# Nanobody substitutions at the interface with a RelE toxin

The target was the addiction module toxin RelE from the DPANN group.

Target sequence: MAYALELTQTARAKIAALQKKNNVAFVAVGKKVNQVLENPYRFKPLKAPLQGLWRVHIDSSFILLYSIDESRKTVVVQNYAHHDEAYR

Starting nanobody, numbered sequentially rather than by an antibody scheme: QVQLVETGGGLVQAGGSLRLSCAASGSIFSLFNMGWFRQAPGKEREFVATISGDGDKTYYADSVKGRFTISRDNGKNMVYLQMHSLKPEDTAIYYCAATFGGGEPSASGYRYWGQGTQVTVSS

Computed backbone of the complex, before any changes:
Amino acid sequence: MAYALELTQTARAKIAALQKKNNVAFVAVGKKVNQVLENPYRFKPLKAPLQGLWRVHIDSSFILLYSIDESRKTVVVQNYAHHDEAYR
Amino acid sequence: QVQLVETGGGLVQAGGSLRLSCAASGSIFSLFNMGWFRQAPGKEREFVATISGDGDKTYYADSVKGRFTISRDNGKNMVYLQMHSLKPEDTAIYYCAATFGGGEPSASGYRYWGQGTQVTVSS
């Protein structure tokens, strides 16, 4: 398979909390992460000042931010956050 | 980054027991749904057992219920399949598989696969 998966400490903590407290959202995150791993370039690249980040919507309120490290063939999930706070 | 290595396969008489182990790499192991699947020669790969990342949800194929137990140790990044009352029809290559997040107990939902370990049950 083409891409490995890593999570930042921030993303890991938030997503682990979903596993315990909101299984529906956790499943949705999993589906989107697997779509990203199939083709990390299929979703939206962000522009300045957030160049290098990509985003995918989990639901109407939350997004997943990730980066792509082609030298290691790795997707790094940077954050899971409400869209109002994700870009701060 | 997720690498899966199965061990514990071998030859056993019908009615016997084996314990399969799967060593996984990576710091996010507890967020991966893990499973055991098997494939006999000339047959399709089939679901055997799955376990959620936190260990709270397990699912078994009807053909193995009551005989097999899946478990995991997130501190050691290990998944186990304890097999009892083995039958010749359990003969197959057994694969450990992983996918991020939760999901349905089906092979199509699993992204990462080990190389497999052979289990042979003699009559």

All structures were predicted, and every binding outcome was computed from them rather than measured.

## CDR1 and CDR3

The first trial made the substitution S30→D in CDR1, and the variant was predicted to outperform the starting nanobody. Aspartate kept the backbone hydrogen bond to target Q19 and added a salt bridge with target R12, a charge pairing unavailable to serine. This variant became the working design.

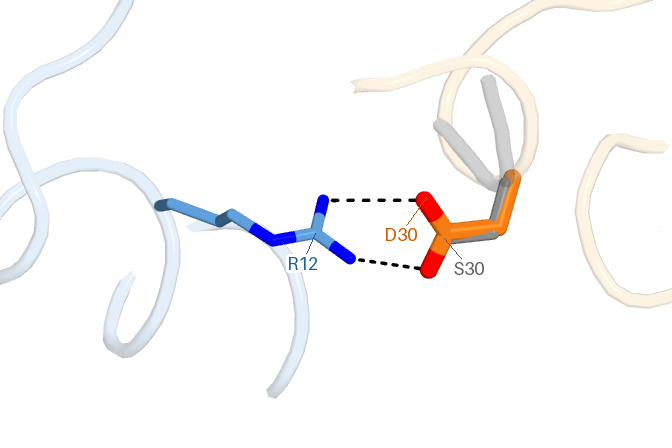
S30→D beside target R12, with the old side chain in gray, the new one in orange and target residues in blue. The close-ups each come from a single predicted structure, whose polar contacts are dashed; only those that persist from model to model count as bonds in the text.

The S27→W variant, also in CDR1, was predicted to associate less readily than the working design. Serine had only grazed target R12, and tryptophan found no stable contact. Binder I28 also lost its packing against target L5, suggesting that the bulky ring disturbed the loop.

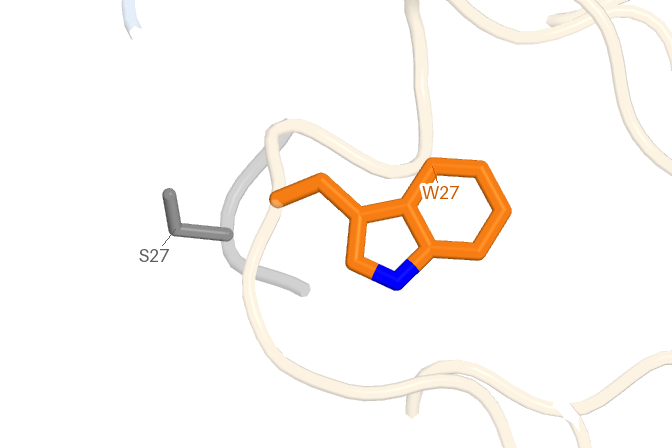
S27→W, with no target residue near enough to be drawn.

CDR3 was changed by G101→F, and a large impairment of predicted binding followed. Glycine had lightly touched F26 and G30 on a target helix. Phenylalanine packed against that G30, but neighbouring binder F100 lost contact with target L7, possibly because the added ring crowded the site.

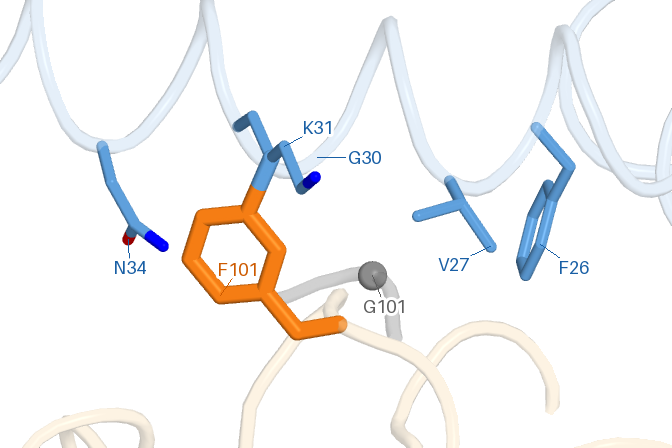
G101→F with target F26, V27, G30, K31 and N34.

With F32→V in CDR1, modelled binding fell below that of the working design. Phenylalanine had marginal contact with target L5, and valine had no persistent contact. So small a difference did not clearly explain the result.

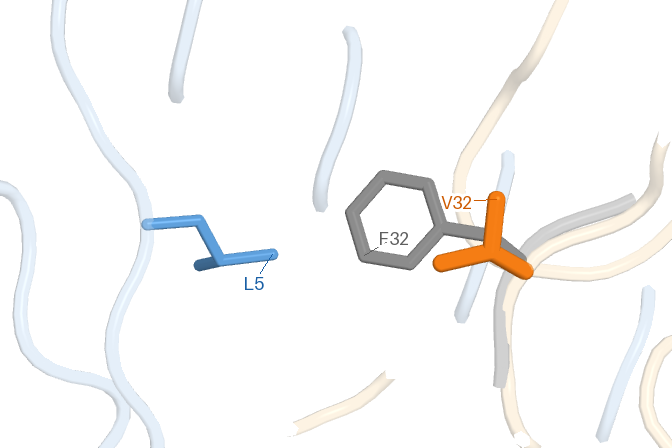
F32→V beside target L5.

The CDR3 variant R111→M was expected to bind less readily. Arginine had packed against target L37 and hydrogen-bonded to its backbone, whereas methionine lay against target A2, N34 and E38. Binder Q1 and Y112 gained contacts near the target's N-terminus, and binder F100 traded target G30 for I15. The rearrangement apparently did not compensate for the arginine's interactions.

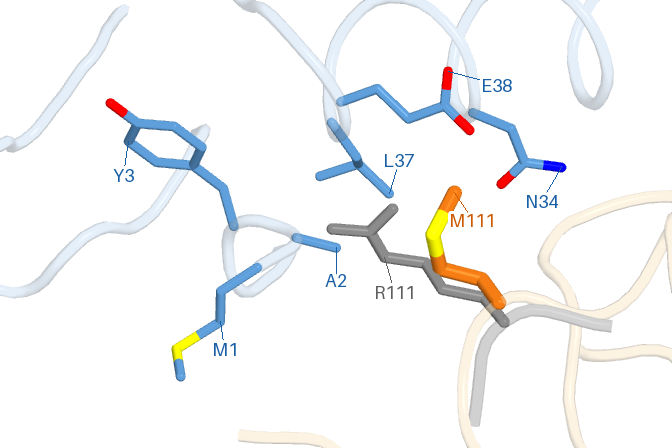
R111→M with target M1, A2, Y3, N34, L37 and E38.

The substitution G101→M brought a large predicted impairment. Methionine packed against target I15, F26, V29 and G30, and binder D54, R111 and Y112 gained hydrogen bonds. However, binder D30, G53 and D54 all lost their backbone hydrogen bonds to target Q19. Together with the phenylalanine trial, this suggested that a large side chain here shifted the binder on the helix.

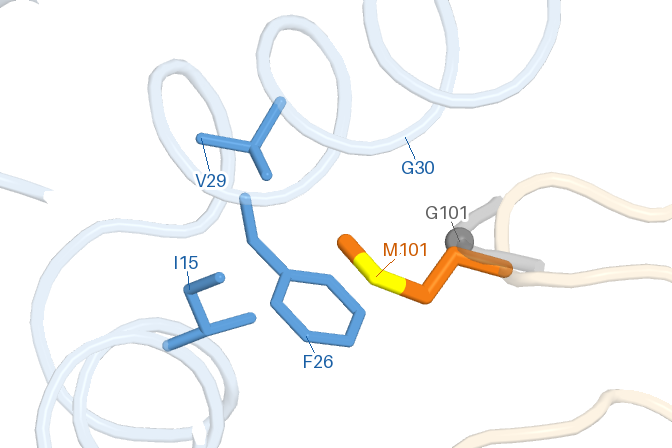
G101→M with target I15, F26, V29 and G30.

## The Q19 region and surrounding loops

The D30→N variant underperformed the working design in predicted binding. Asparagine retained the backbone hydrogen bond to target Q19 but lost the salt bridge with target R12. Because the two side chains are nearly the same shape, the comparison pointed to charge as the useful property.

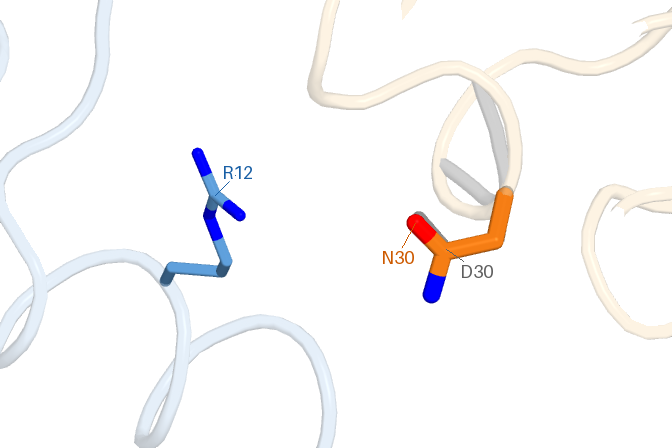
D30→N beside target R12.

With D54→S in CDR2, the nanobody was predicted to associate less readily. Aspartate had packed against target Q19 and K20, hydrogen-bonded to Q19 through the backbone and formed a salt bridge with K20. The shorter, neutral serine merely brushed Q19, and the missing contacts probably accounted for the decline.

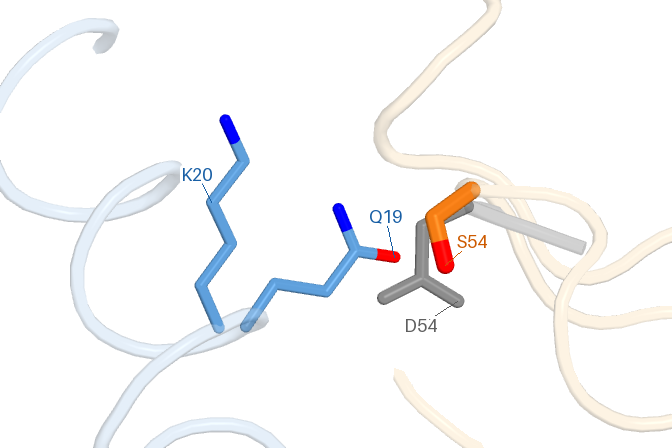
D54→S with target Q19 and K20.

CDR1 was changed by N33→A, which enhanced predicted binding. Neither residue made lasting contact with the target, but binder E104 in CDR3 gained a salt bridge with target K31. The effect was probably indirect, with the smaller side chain perhaps letting CDR3 settle differently. The substitution joined S30→D in the working design.

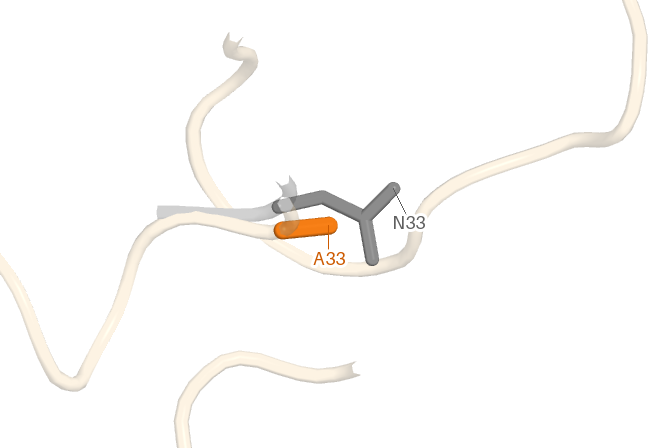
N33→A, with no target residue within drawing range.

In modelled binding, the CDR3 variant G102→P trailed the working design. Proline turned glancing contacts with target F26 and V27 into packing, and binder R111 gained a hydrogen bond to the backbone of target N34. However, binder T99 lost its hydrogen bond to N34, and the salt bridge from binder E104 to target K31 disappeared. Proline's rigid ring may have constrained the loop unfavorably.

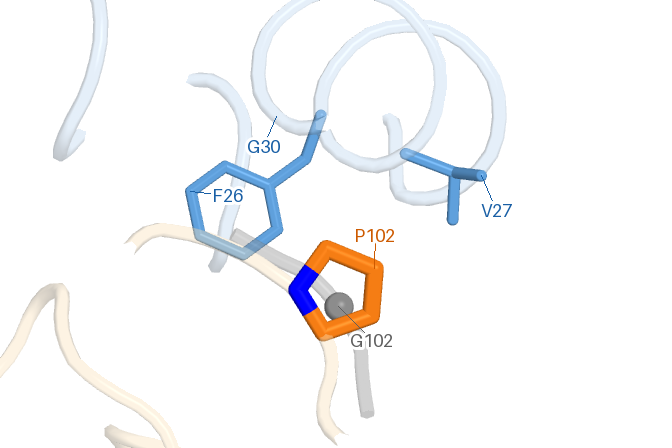
G102→P with target F26, V27 and G30.

The G53→K variant in CDR2 was predicted to bind far less readily. Lysine packed against target A16, Q19 and F26 and hydrogen-bonded to the A16 backbone, but the backbone hydrogen bonds from binder positions 30, 53 and 54 to Q19 were lost. Binder L31 shifted from target F26 toward L7 and R12, and binder D56 picked up a hydrogen bond to Q19. The long side chain seemed to displace the closely fitted loops.

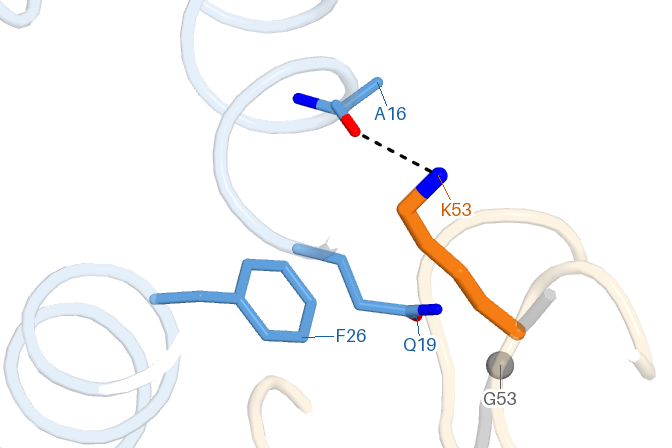
G53→K with target A16, Q19 and F26.

## CDR3 at the hydrophobic patch

The substitution F100→H caused a large impairment of computed binding. Phenylalanine had packed against target L5, L7, G30 and V33, with a backbone hydrogen bond to target N34. Histidine packed against G30, V33 and N34 but lost both leucines and the hydrogen bond. Its smaller, more polar ring was probably a poor match for this nonpolar surface.

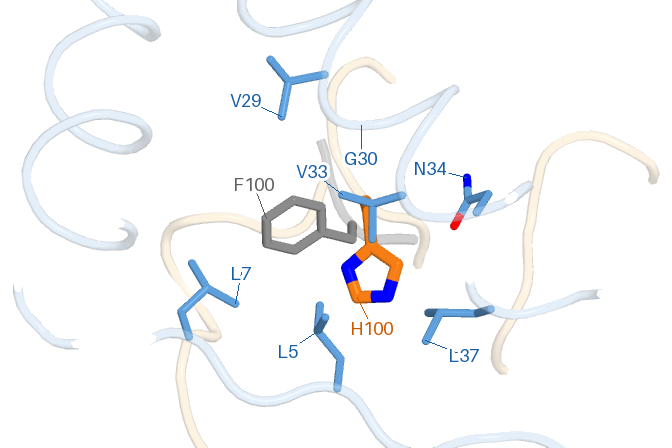
F100→H with target L5, L7, V29, G30, V33, N34 and L37.

Predicted binding of the F100→Y variant also fell far short of the working design. Tyrosine packed against target L5, G30, V33, N34 and L37 but lost the backbone hydrogen bond and the contact with target L7, which binder I28 took up. Both replacements suggested that the site disfavored a polar group on the ring.

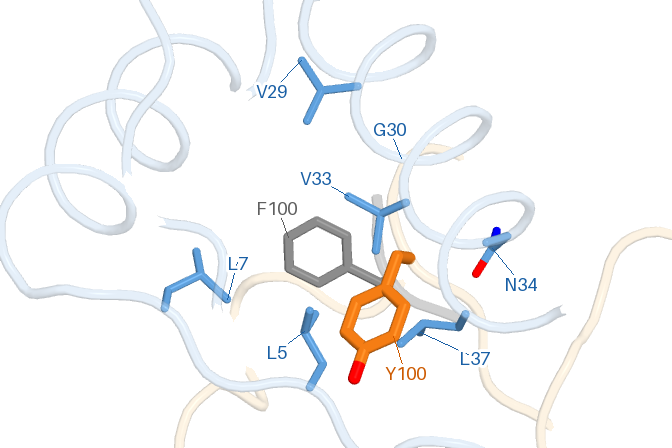
F100→Y with target L5, L7, V29, G30, V33, N34 and L37.

## CDR1 near R12 and CDR3 near N34

The D30→W variant was expected to associate much less readily. Tryptophan packed against target R12 in place of the salt bridge, and binder positions 30, 53 and 54 lost their backbone hydrogen bonds to target Q19. Added bulk on top of lost charge could explain why the drop exceeded that for asparagine.

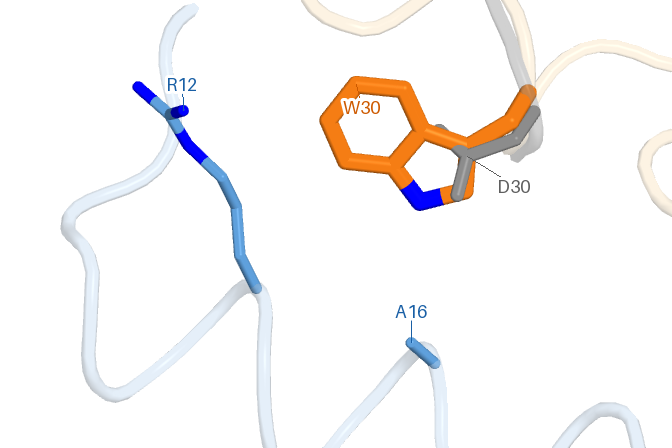
D30→W with target R12 and A16.

The binder was changed by F32→I, with no net effect on predicted binding. Neither side chain held a consistent target contact in this comparison, although binder I28 lost its packing against target R12. The working design kept F32.

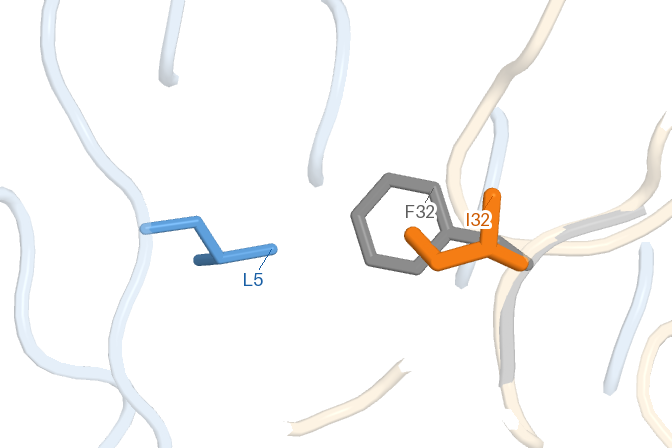
F32→I beside target L5.

In the I28→D trial, modelled binding surpassed that of the working design. Isoleucine had packed against target R12, whereas aspartate formed a salt bridge with it, alongside binder D30. The added charge pairing apparently outweighed the loss of binder F100's packing against target G30. The substitution was carried forward.

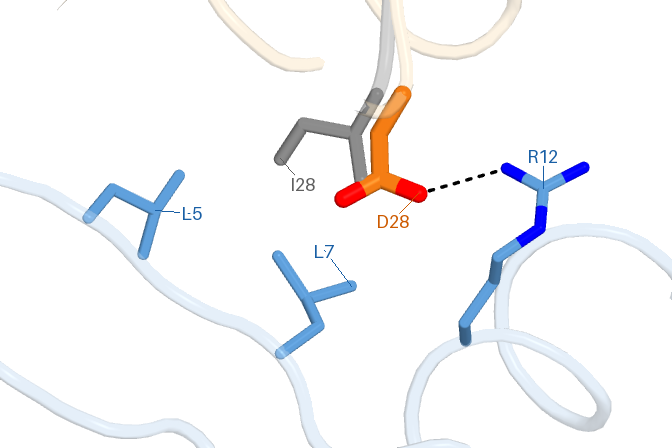
I28→D with target L5, L7 and R12.

The CDR3 variant T99→I was predicted to associate about as readily as the working design. Threonine's hydrogen bond to target N34 gave way to packing against the same residue, so the two interactions appeared roughly interchangeable. T99 was retained.

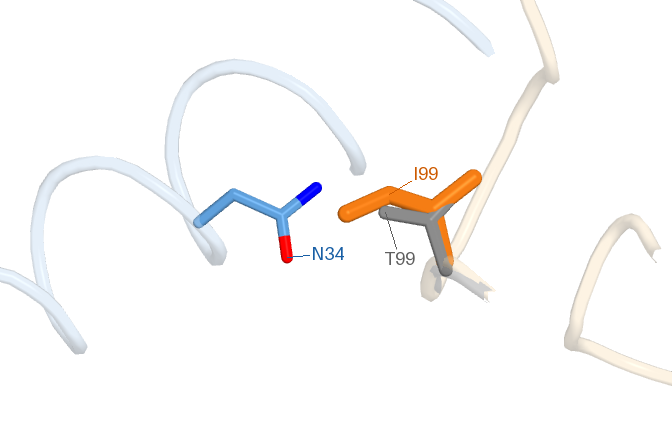
T99→I beside target N34.

The substitution F32→Y left computed binding essentially unchanged and was not adopted. Both rings only skimmed target L5. Since isoleucine was also tolerated but valine was not, size may have mattered here more than aromaticity, perhaps for supporting the loop.

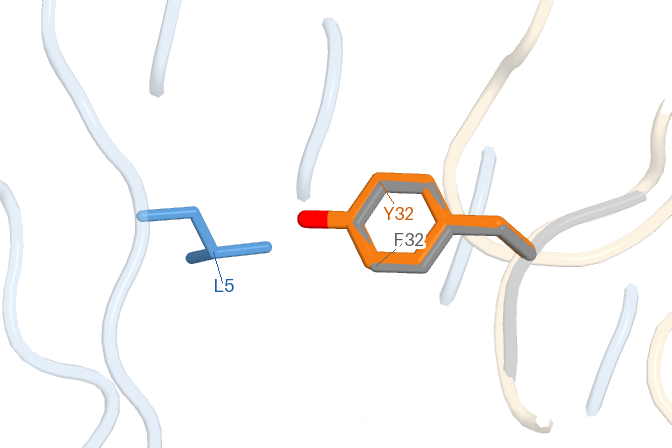
F32→Y beside target L5.

## The whole interface

The best design carried I28→D/S30→D/N33→A. It was predicted to bind far better than the starting nanobody, and its interface was modelled with confidence.

Final sequence: QVQLVETGGGLVQAGGSLRLSCAASGSDFDLFAMGWFRQAPGKEREFVATISGDGDKTYYADSVKGRFTISRDNGKNMVYLQMHSLKPEDTAIYYCAATFGGGEPSASGYRYWGQGTQVTVSS

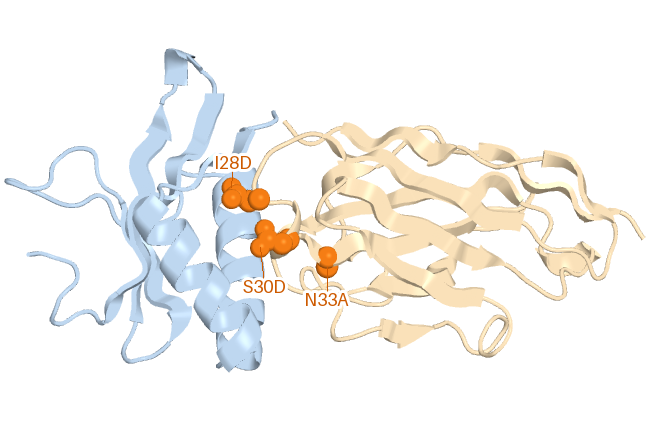
The final complex, with the target in pale blue, the binder in pale orange and side chains that differ from the start as orange spheres.

The predictions favored aspartates at binder positions 28 and 30, both paired with target R12, and phenylalanine at 100, against target L5, L7 and V33. They also favored glycine at 53 and aspartate at 54, which joined D30 in backbone hydrogen bonding to target Q19. Arginine was preferred to methionine at 111, beside target L37, and alanine at 33 coincided with a salt bridge from binder E104 to target K31. Binder L31 packed against target A16 and F26 but was never varied. Position 99 accepted threonine or isoleucine, and position 32 accepted phenylalanine, tyrosine or isoleucine.

The predictions disfavored large side chains at 27, 30, 53 and 101, polar rings at 100, proline at 102, valine at 32 and loss of the acid at 30 or 54. Overall, they favored matching the target's positive charges while preserving the close fit around Q19 and the hydrophobic patch, since extra packing repeatedly came at the expense of existing interactions.